# Nanobody design review: EthD domain-containing protein

The target is an EthD domain-containing protein: MIKVVAMYSLPEGTDPEEFWKFHTEIHASDIKKAYGPRVKKYVINRVTRIIKGELKLFAIMETWFDNEEELAEADKAAKAARAASGKTVVDDFASRVTGSFRAIVEEKEIKL

The starting binder is a nanobody, numbered sequentially along its chain: QVKLQESGGGLVQPGGSLRLSCASSVPNVIIYLMGWYRQAPGKQRELVAGIAYFGGPNYADSVKGRFTISRDDAKNTVFLQMNSLTTEDTAVYYCNANVVKDLDRYDYWGQGTQVTVSS

The predicted pose of the binder on its target:
Amino acid sequence: MIKVVAMYSLPEGTDPEEFWKFHTEIHASDIKKAYGPRVKKYVINRVTRIIKGELKLFAIMETWFDNEEELAEADKAAKAARAASGKTVVDDFASRVTGSFRAIVEEKEIKL
Amino acid sequence: QVKLQESGGGLVQPGGSLRLSCASSVPNVIIYLMGWYRQAPGKQRELVAGIAYFGGPNYADSVKGRFTISRDDAKNTVFLQMNSLTTEDTAVYYCNANVVKDLDRYDYWGQGTQVTVSS
Repeated sequence: MIKVVAMYSLPEGTDPEEFWKFHTEIHASDIKKAYGPRVKKYVINRVTRIIKGELKLFAIMETWFDNEEELAEADKAAKAARAASGKTVVDDFASRVTGSFRAIVEEKEIKL
Repeated sequence: QVKLQESGGGLVQPGGSLRLSCASSVPNVIIYLMGWYRQAPGKQRELVAGIAYFGGPNYADSVKGRFTISRDDAKNTVFLQMNSLTTEDTAVYYCNANVVKDLDRYDYWGQGTQVTVSS
């Protein structure tokens, strides 16, 4: 099981409530269709208040895949699939956000 | 279940105008895309215009500048203003709604409304 963490900011003038609805309903449906059963879990975290730091992130996403091959196939599918805009699912989302970051991470749970 | 009701079709002379409407009887669902398709006799159904939940309208090249799609979100109603009509626009026009339910997408179609452009 591998984990991917991604995050982004919103361009100035974007309505955050409308964009949250877009991400969690519209874009999430595009992702479900494109990734299919390859994605094992998908968590979208909305930043409600920044306590410290200069990054003005809007959301932090976590996705889980069985392995890197499954991730690569899921990404290939999202780059080929079309969103309602007519752009690919990847390009459509990228056109709406700023400050994107995406990485495969090693997860270590520290039991307290 | 989504049900779509088209209206506004009819007979019109070349150069004339018509306004189609599609009212949806939607319970709590998210509209991914609503639009209009048309099918002329012996031809495949083709996209005319669509409007996404997020994003502007999208048009087939053959209707750009002549047709305008708009949406009244309060009533879940989509309109197609059709100007400068030609005989090539004669077809049955179908309303389509693509909705999101539990992150799956479903297509719903109206019964169709006839548009006839003739001298």

All structures and binding effects here are computed by a model, not measured.

## Y32K/G56D

The predicted outcome for Y32K/G56D, against the starting binder, is a gain. In CDR1, lysine replaces the tyrosine's hydrogen bonds to target D30 and the A84 backbone with a salt bridge to D30. In CDR2, aspartate pairs with target R96 where glycine had no lasting contact, though it also nears the like-charged target D92. Either new charge pair could explain the gain, and both swaps enter the working design.

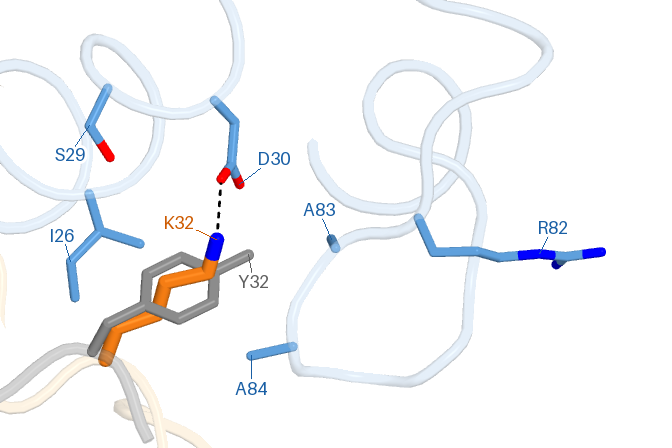
Y32K, with the old side chain gray and the new one orange, beside target I26, D30 and A84 in blue. Here and below, any dashes link polar atoms that lie close in one sampled model; the description keeps to bonds found in a majority of the models.

## K32P/Y53H

Predicted affinity for K32P/Y53H shows a steep decline from the working design. Proline cannot bridge to target D30 and may distort CDR1. In CDR2, the smaller histidine still touches target I26 but loses the tyrosine's contact with target F22 and hydrogen bond to E18. Neither swap is kept.

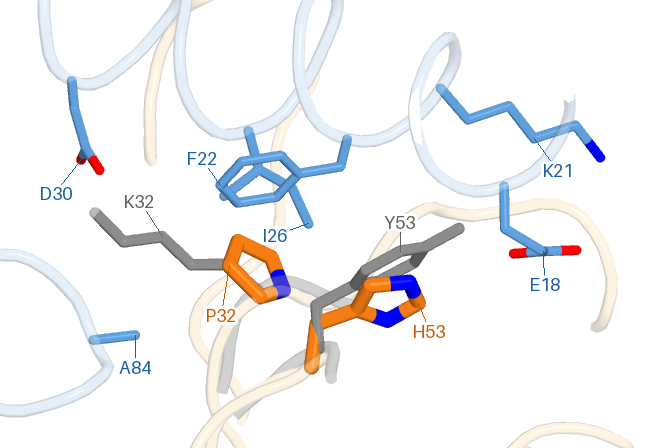
K32P/Y53H near target E18, F22, I26 and D30.

## I31Y/F54Y

With I31Y/F54Y, the binder is expected to bind far less strongly, and the pair is dropped. Beforehand, binder I31 only grazes target I26, while binder F54 rests against target E18, F19, F22 and R96. The variant cannot be placed reliably, so contacts do not show whether the bulk in CDR1 or the hydroxyl in CDR2 is responsible.

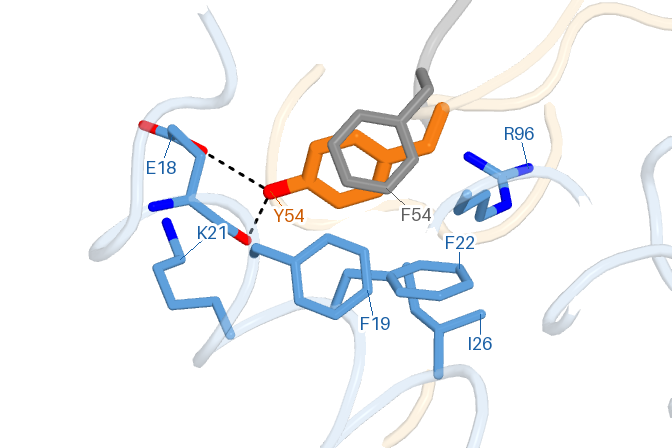
F54Y with target E18, F19, F22 and R96.

## K32Y/Y53F

This step makes K32Y/Y53F, and what follows for predicted binding is no net effect. Tyrosine trades the salt bridge to target D30 for hydrogen bonds to target D30 and the A84 backbone. Phenylalanine loses the hydrogen bond to target E18 but lies against K21, F22 and I26 on the target helix. These exchanges may roughly balance, and the working design stays unchanged.

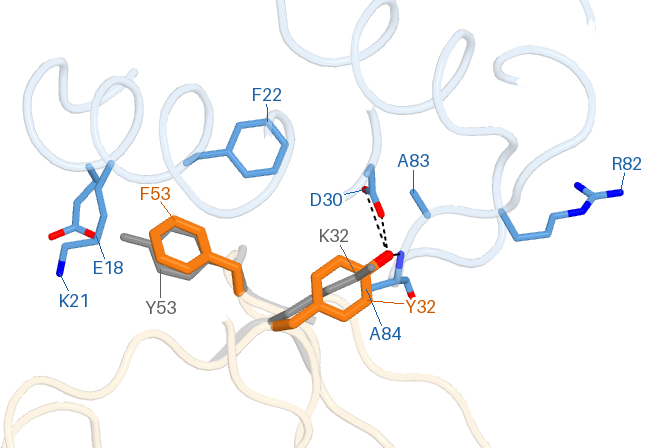
K32Y/Y53F beside target E18, F22, D30 and A84.

## I30L/L103Y

For I30L/L103Y, the model reports severely impaired binding. In the working design, I30 in CDR1 meets target E25 and I26, and L103 in CDR3 meets target E25, A28 and K32. Altered branching or a large ring might fit this helical surface poorly, but there is no dependable structure to confirm it. Both swaps are discarded.

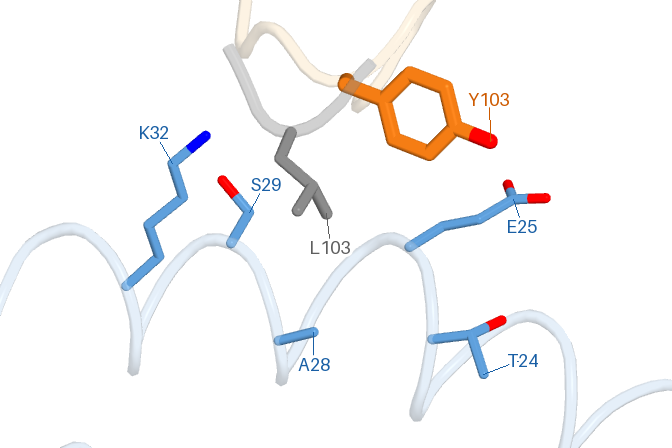
L103Y with target E25, A28 and K32.

## V100T/L103F

Variant V100T/L103F gives a large predicted affinity loss and is set aside. Both swaps fall in CDR3: threonine adds polarity where valine touches target S29, and phenylalanine enlarges the leucine beside target A28. The new contacts are uncertain. A second loss with a ring at binder position 103 hints at limited room, though neither ring is tested alone.

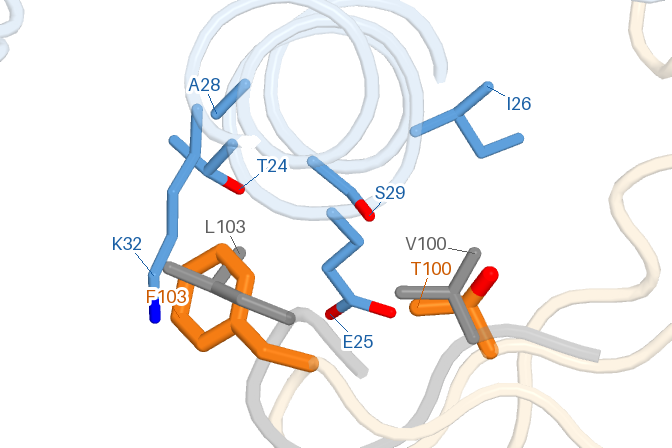
V100T/L103F near target E25, A28, S29 and K32.

## I31V/Y53N

The computed outcome for I31V/Y53N, relative to the working design, is a heavy loss. Valine trims a marginal CDR1 contact, whereas asparagine removes the CDR2 ring that covers target F22 and I26. The missing ring seems the likelier cause, although the variant has no trustworthy placement. Neither swap carries forward.

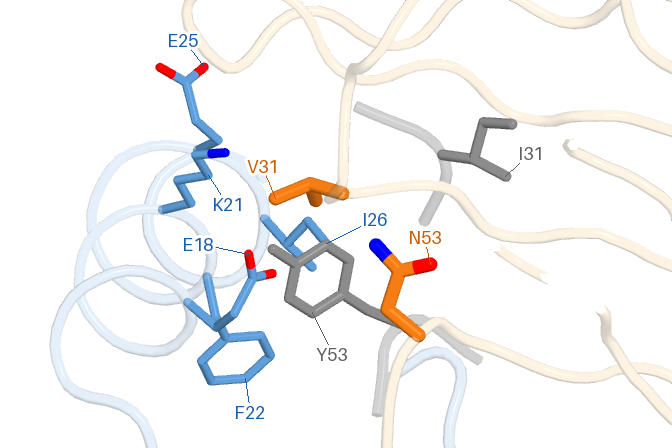
I31V/Y53N laid onto the earlier design's pose, with target E18, F22 and I26.

## K32E/L33I

Modelled affinity for K32E/L33I falls far below that of the working design, which stands. Glutamate loses the salt bridge and brings a negative charge to a position facing the acidic target D30, a plausible source of repulsion. Next door in CDR1, isoleucine gives up the leucine's contact with target A84 and only brushes target T88 and V89.

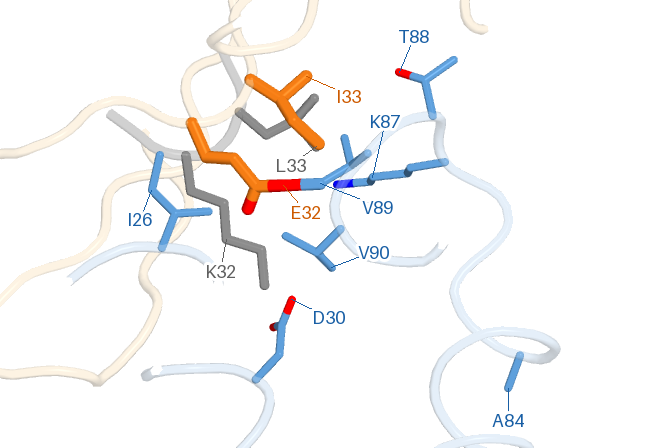
K32E/L33I beside target I26, D30, A84 and V89.

## A52S/R105Q

Edited by A52S/R105Q, the binder is predicted to bind more strongly. In CDR2, alanine's contact with target A84 gives way to a serine hydrogen bond with D91 in a target loop. In CDR3, arginine bridges to target D30 but sits near the positive target K33; glutamine hydrogen-bonds to target S29 and D30 without that conflict. A neutral group may better suit this mixed-charge patch, though either swap could supply the gain. Both join the working design.

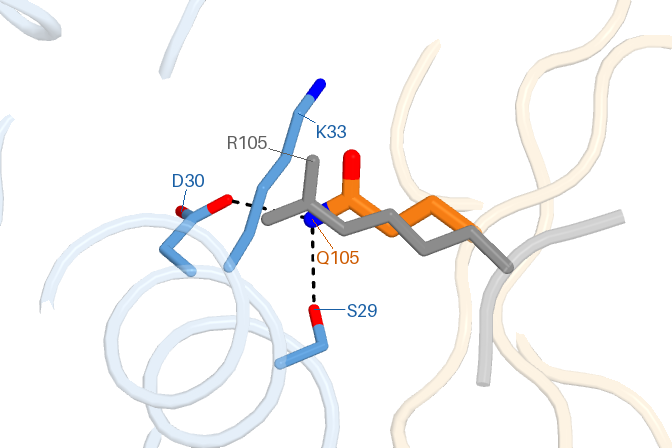
R105Q with target S29, D30 and K33.

## K32W/Y53D

The binder is changed by K32W/Y53D, and marked impairment of predicted binding follows. Tryptophan reaches target F22, I26 and A84 but forfeits the salt bridge to target D30. Aspartate retains none of the tyrosine's stable contacts and probably suits neither the hydrophobic patch nor the nearby target E18. The binder shifts position, and the pair is rejected.

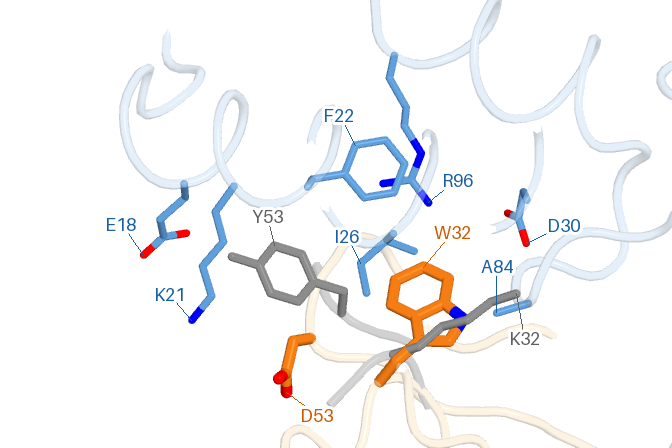
K32W/Y53D near target E18, F22, I26 and D30.

## I30K/L33F

The model finds binding essentially unaltered by I30K/L33F. Lysine loses most of the isoleucine's packing against target K21, E25 and I26, while phenylalanine meets target A84 instead of V89. As the binder resettles, its K32 and S52 gain contact with target A84, and its D56 with target S85, which may compensate. Neither swap is adopted.

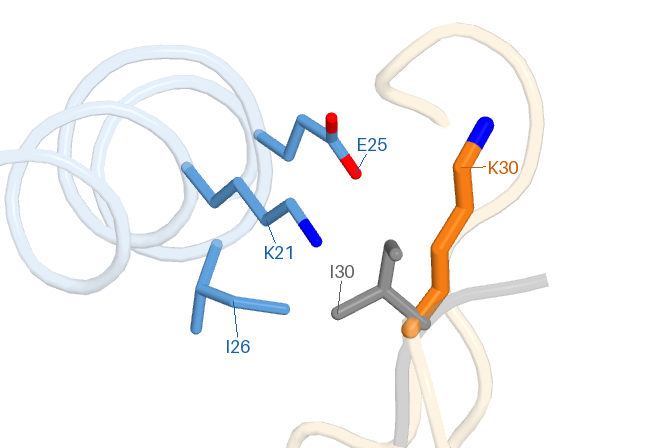
I30K beside target K21, E25 and I26.

## K32Y/S52A

Variant K32Y/S52A brings a loss in predicted affinity. Both starting residues recover their original contacts, but the salt bridge to target D30 and the serine's hydrogen bond to target D91 disappear, and the binder moves. Since tyrosine is tolerated in K32Y/Y53F, losing the serine may matter more. The working design keeps K32 and S52.

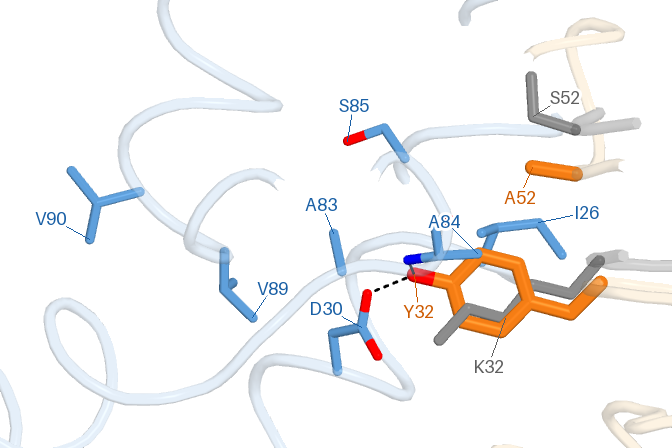
K32Y/S52A with target I26, D30 and A84.

## G50N/D56G

Compared with the working design, the predicted outcome for G50N/D56G is a loss. In CDR2, asparagine finds no lasting partner where glycine skims target V89, and removing the aspartate breaks the salt bridge to target R96. That bridge may outweigh the aspartate's closeness to target D91, but the second swap and a shifted pose cloud the inference. Both are dropped.

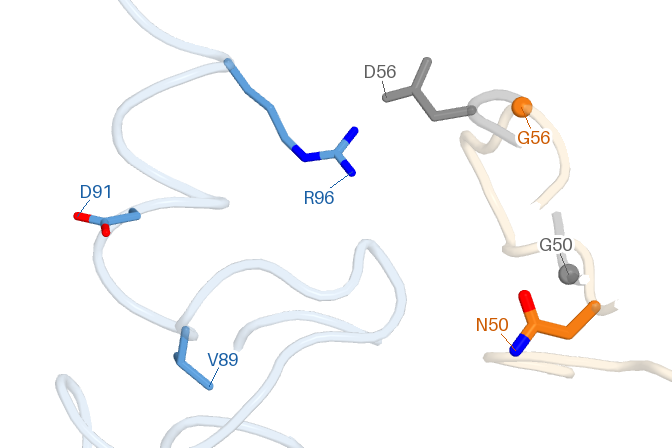
G50N/D56G near target V89, D91 and R96.

## Y53L/V100P

Computed affinity for Y53L/V100P declines sharply from the working design. Leucine still touches target F22 and I26, but the hydrogen bonds to target E18 and D91 are gone. Proline contacts target E25 in place of S29 and may bend CDR3. Either change could underlie the binder's altered seating, and neither is retained.

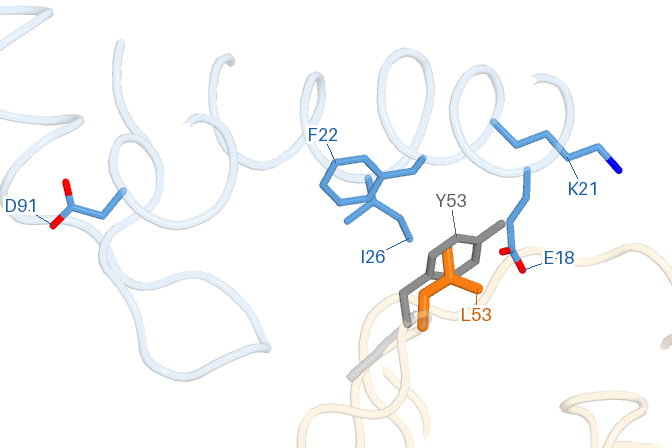
Y53L with target E18, F22, I26 and D91.

## I31T/S52V

With I31T/S52V, the binder is expected to bind much more weakly, so the working design stands. Threonine makes no stable contact from an already peripheral position. Valine meets target A84 but lacks the hydroxyl that bonds to target D91. The pose changes and binder F54 and D56 both lose target R96, suggesting that CDR2 is displaced.

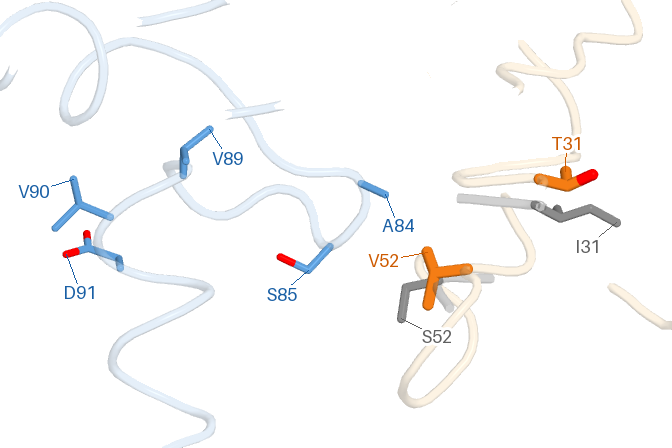
I31T/S52V with target A84, V89 and D91.

## I30V/Y53F

This step introduces I30V/Y53F, and predicted binding is enhanced. Valine preserves the contacts with target K21, E25 and I26. Phenylalanine gives up the hydrogen bond to target E18 but nestles against target E18, K21, F22 and I26, keeping its backbone bond to target D91. Binder F54 also gains contact with target E18. Closer packing may explain the gain, but Y53F alone cannot be credited, having given no benefit alongside K32Y. Both swaps enter the working design.

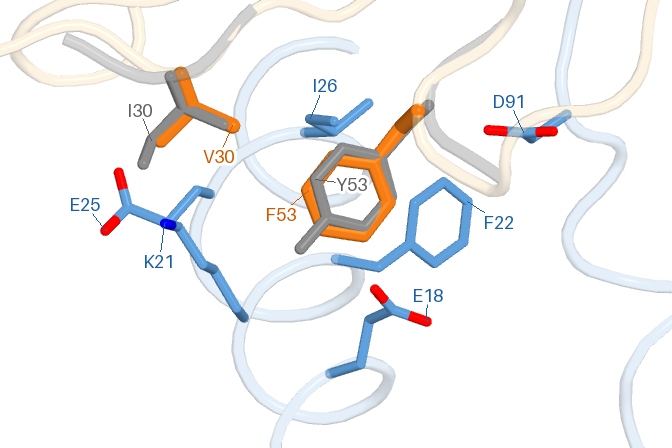
I30V/Y53F beside target E18, K21, F22, E25 and I26.

## F54L/Q105Y

The model returns impaired binding for F54L/Q105Y, and the pair is left out. Leucine keeps all the phenylalanine's partners. Tyrosine still hydrogen-bonds to target D30 and adds bonds to the target backbone, though it only rests against target S29, which binder V100 no longer touches. These contacts do not clearly explain the loss.

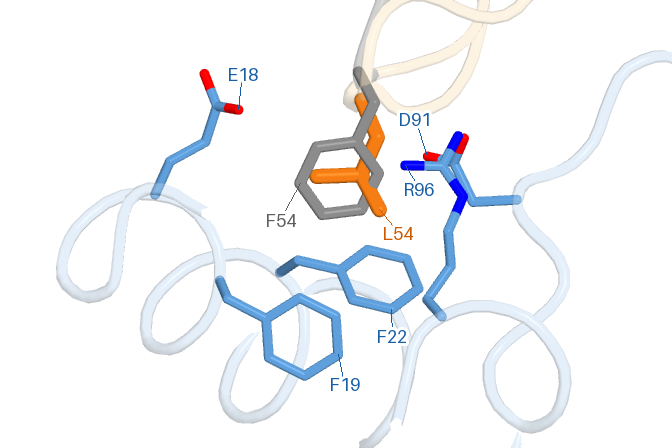
F54L with target E18, F19, F22, D91 and R96.

## L103I/D104S

Variant L103I/D104S yields lower predicted affinity. Isoleucine spreads from target A28 onto E25, S29 and K32 of the same helix, but serine cannot sustain the aspartate's salt bridge to target K32. Binder S52 also loses its hydrogen bond to target D91. The extra packing apparently fails to repay these polar losses, and neither swap is kept.

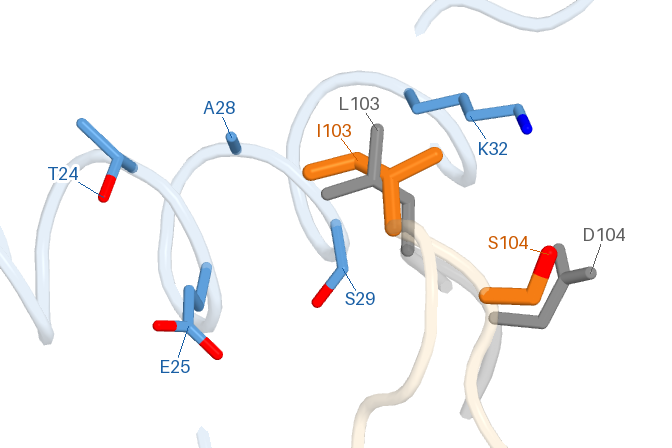
L103I/D104S near target E25, A28, S29 and K32.

## K32R/L33A

The predicted outcome for K32R/L33A, against the working design, is a wash. Arginine preserves the salt bridge to target D30 and also reaches target V90, while alanine touches target V89 as leucine does. Keeping the charge pair may be enough here. The working design is unchanged.

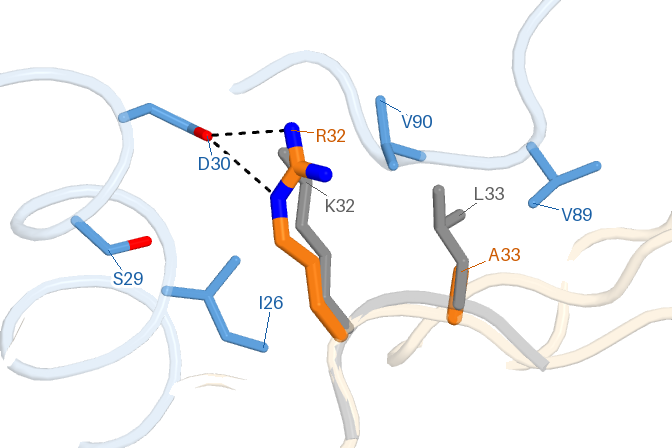
K32R/L33A beside target I26, D30, V89 and V90.

## I30V/Y32K/A52S/Y53F/G56D/R105Q

The best design overall combines these swaps. Its interface is confidently modelled, and it is predicted to bind far better than the starting nanobody.

Its sequence is: QVKLQESGGGLVQPGGSLRLSCASSVPNVVIKLMGWYRQAPGKQRELVAGISFFGDPNYADSVKGRFTISRDDAKNTVFLQMNSLTTEDTAVYYCNANVVKDLDQYDYWGQGTQVTVSS

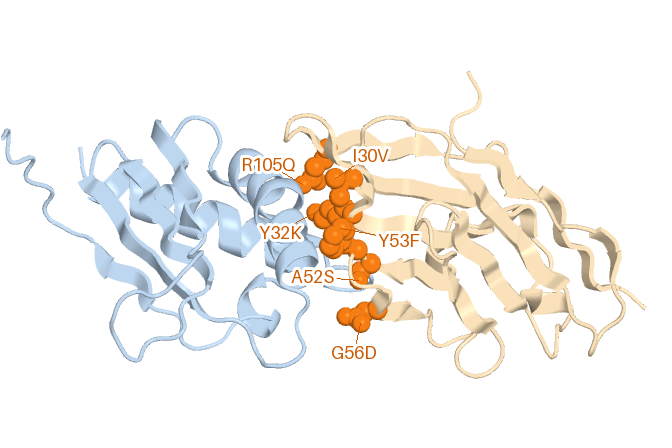
The whole final complex, with the target pale blue, the binder pale orange and side chains that differ from the start as orange spheres.

## What this target wants from a binder

The predictions favor hydrophobic packing around target F22 and I26, bordered by matched polar contacts. Because every step pairs two swaps, preferences at single positions remain inferences.

In CDR2, they favor phenylalanine at binder positions 53 and 54, with both rings against target F22 and both backbones bonded to target D91. Tyrosine also serves at 53. A small hydrogen-bonding serine at 52 suits target D91, and aspartate at 56 complements target R96. Framework K75 adds a salt bridge to target E18, though its contribution is untested.

In CDR1, binder position 32 does best with a partner for target D30: lysine, arginine or, in some settings, tyrosine. Valine or isoleucine at 30 covers the target helix, while 33 accepts several sizes. In CDR3, the favored set is valine at 100, leucine at 103, aspartate at 104 opposite target K32, and neutral glutamine at 105 for target S29 and D30.

The predictions argue against proline at binder positions 32 or 100, glutamate or tryptophan at 32, smaller replacements for the ring at 53, aromatic rings at 103, and loss of the polar groups at 52, 56 or 104. Binder I31 also deserves caution: it hardly touches the target, yet every pair that changes it fares far worse.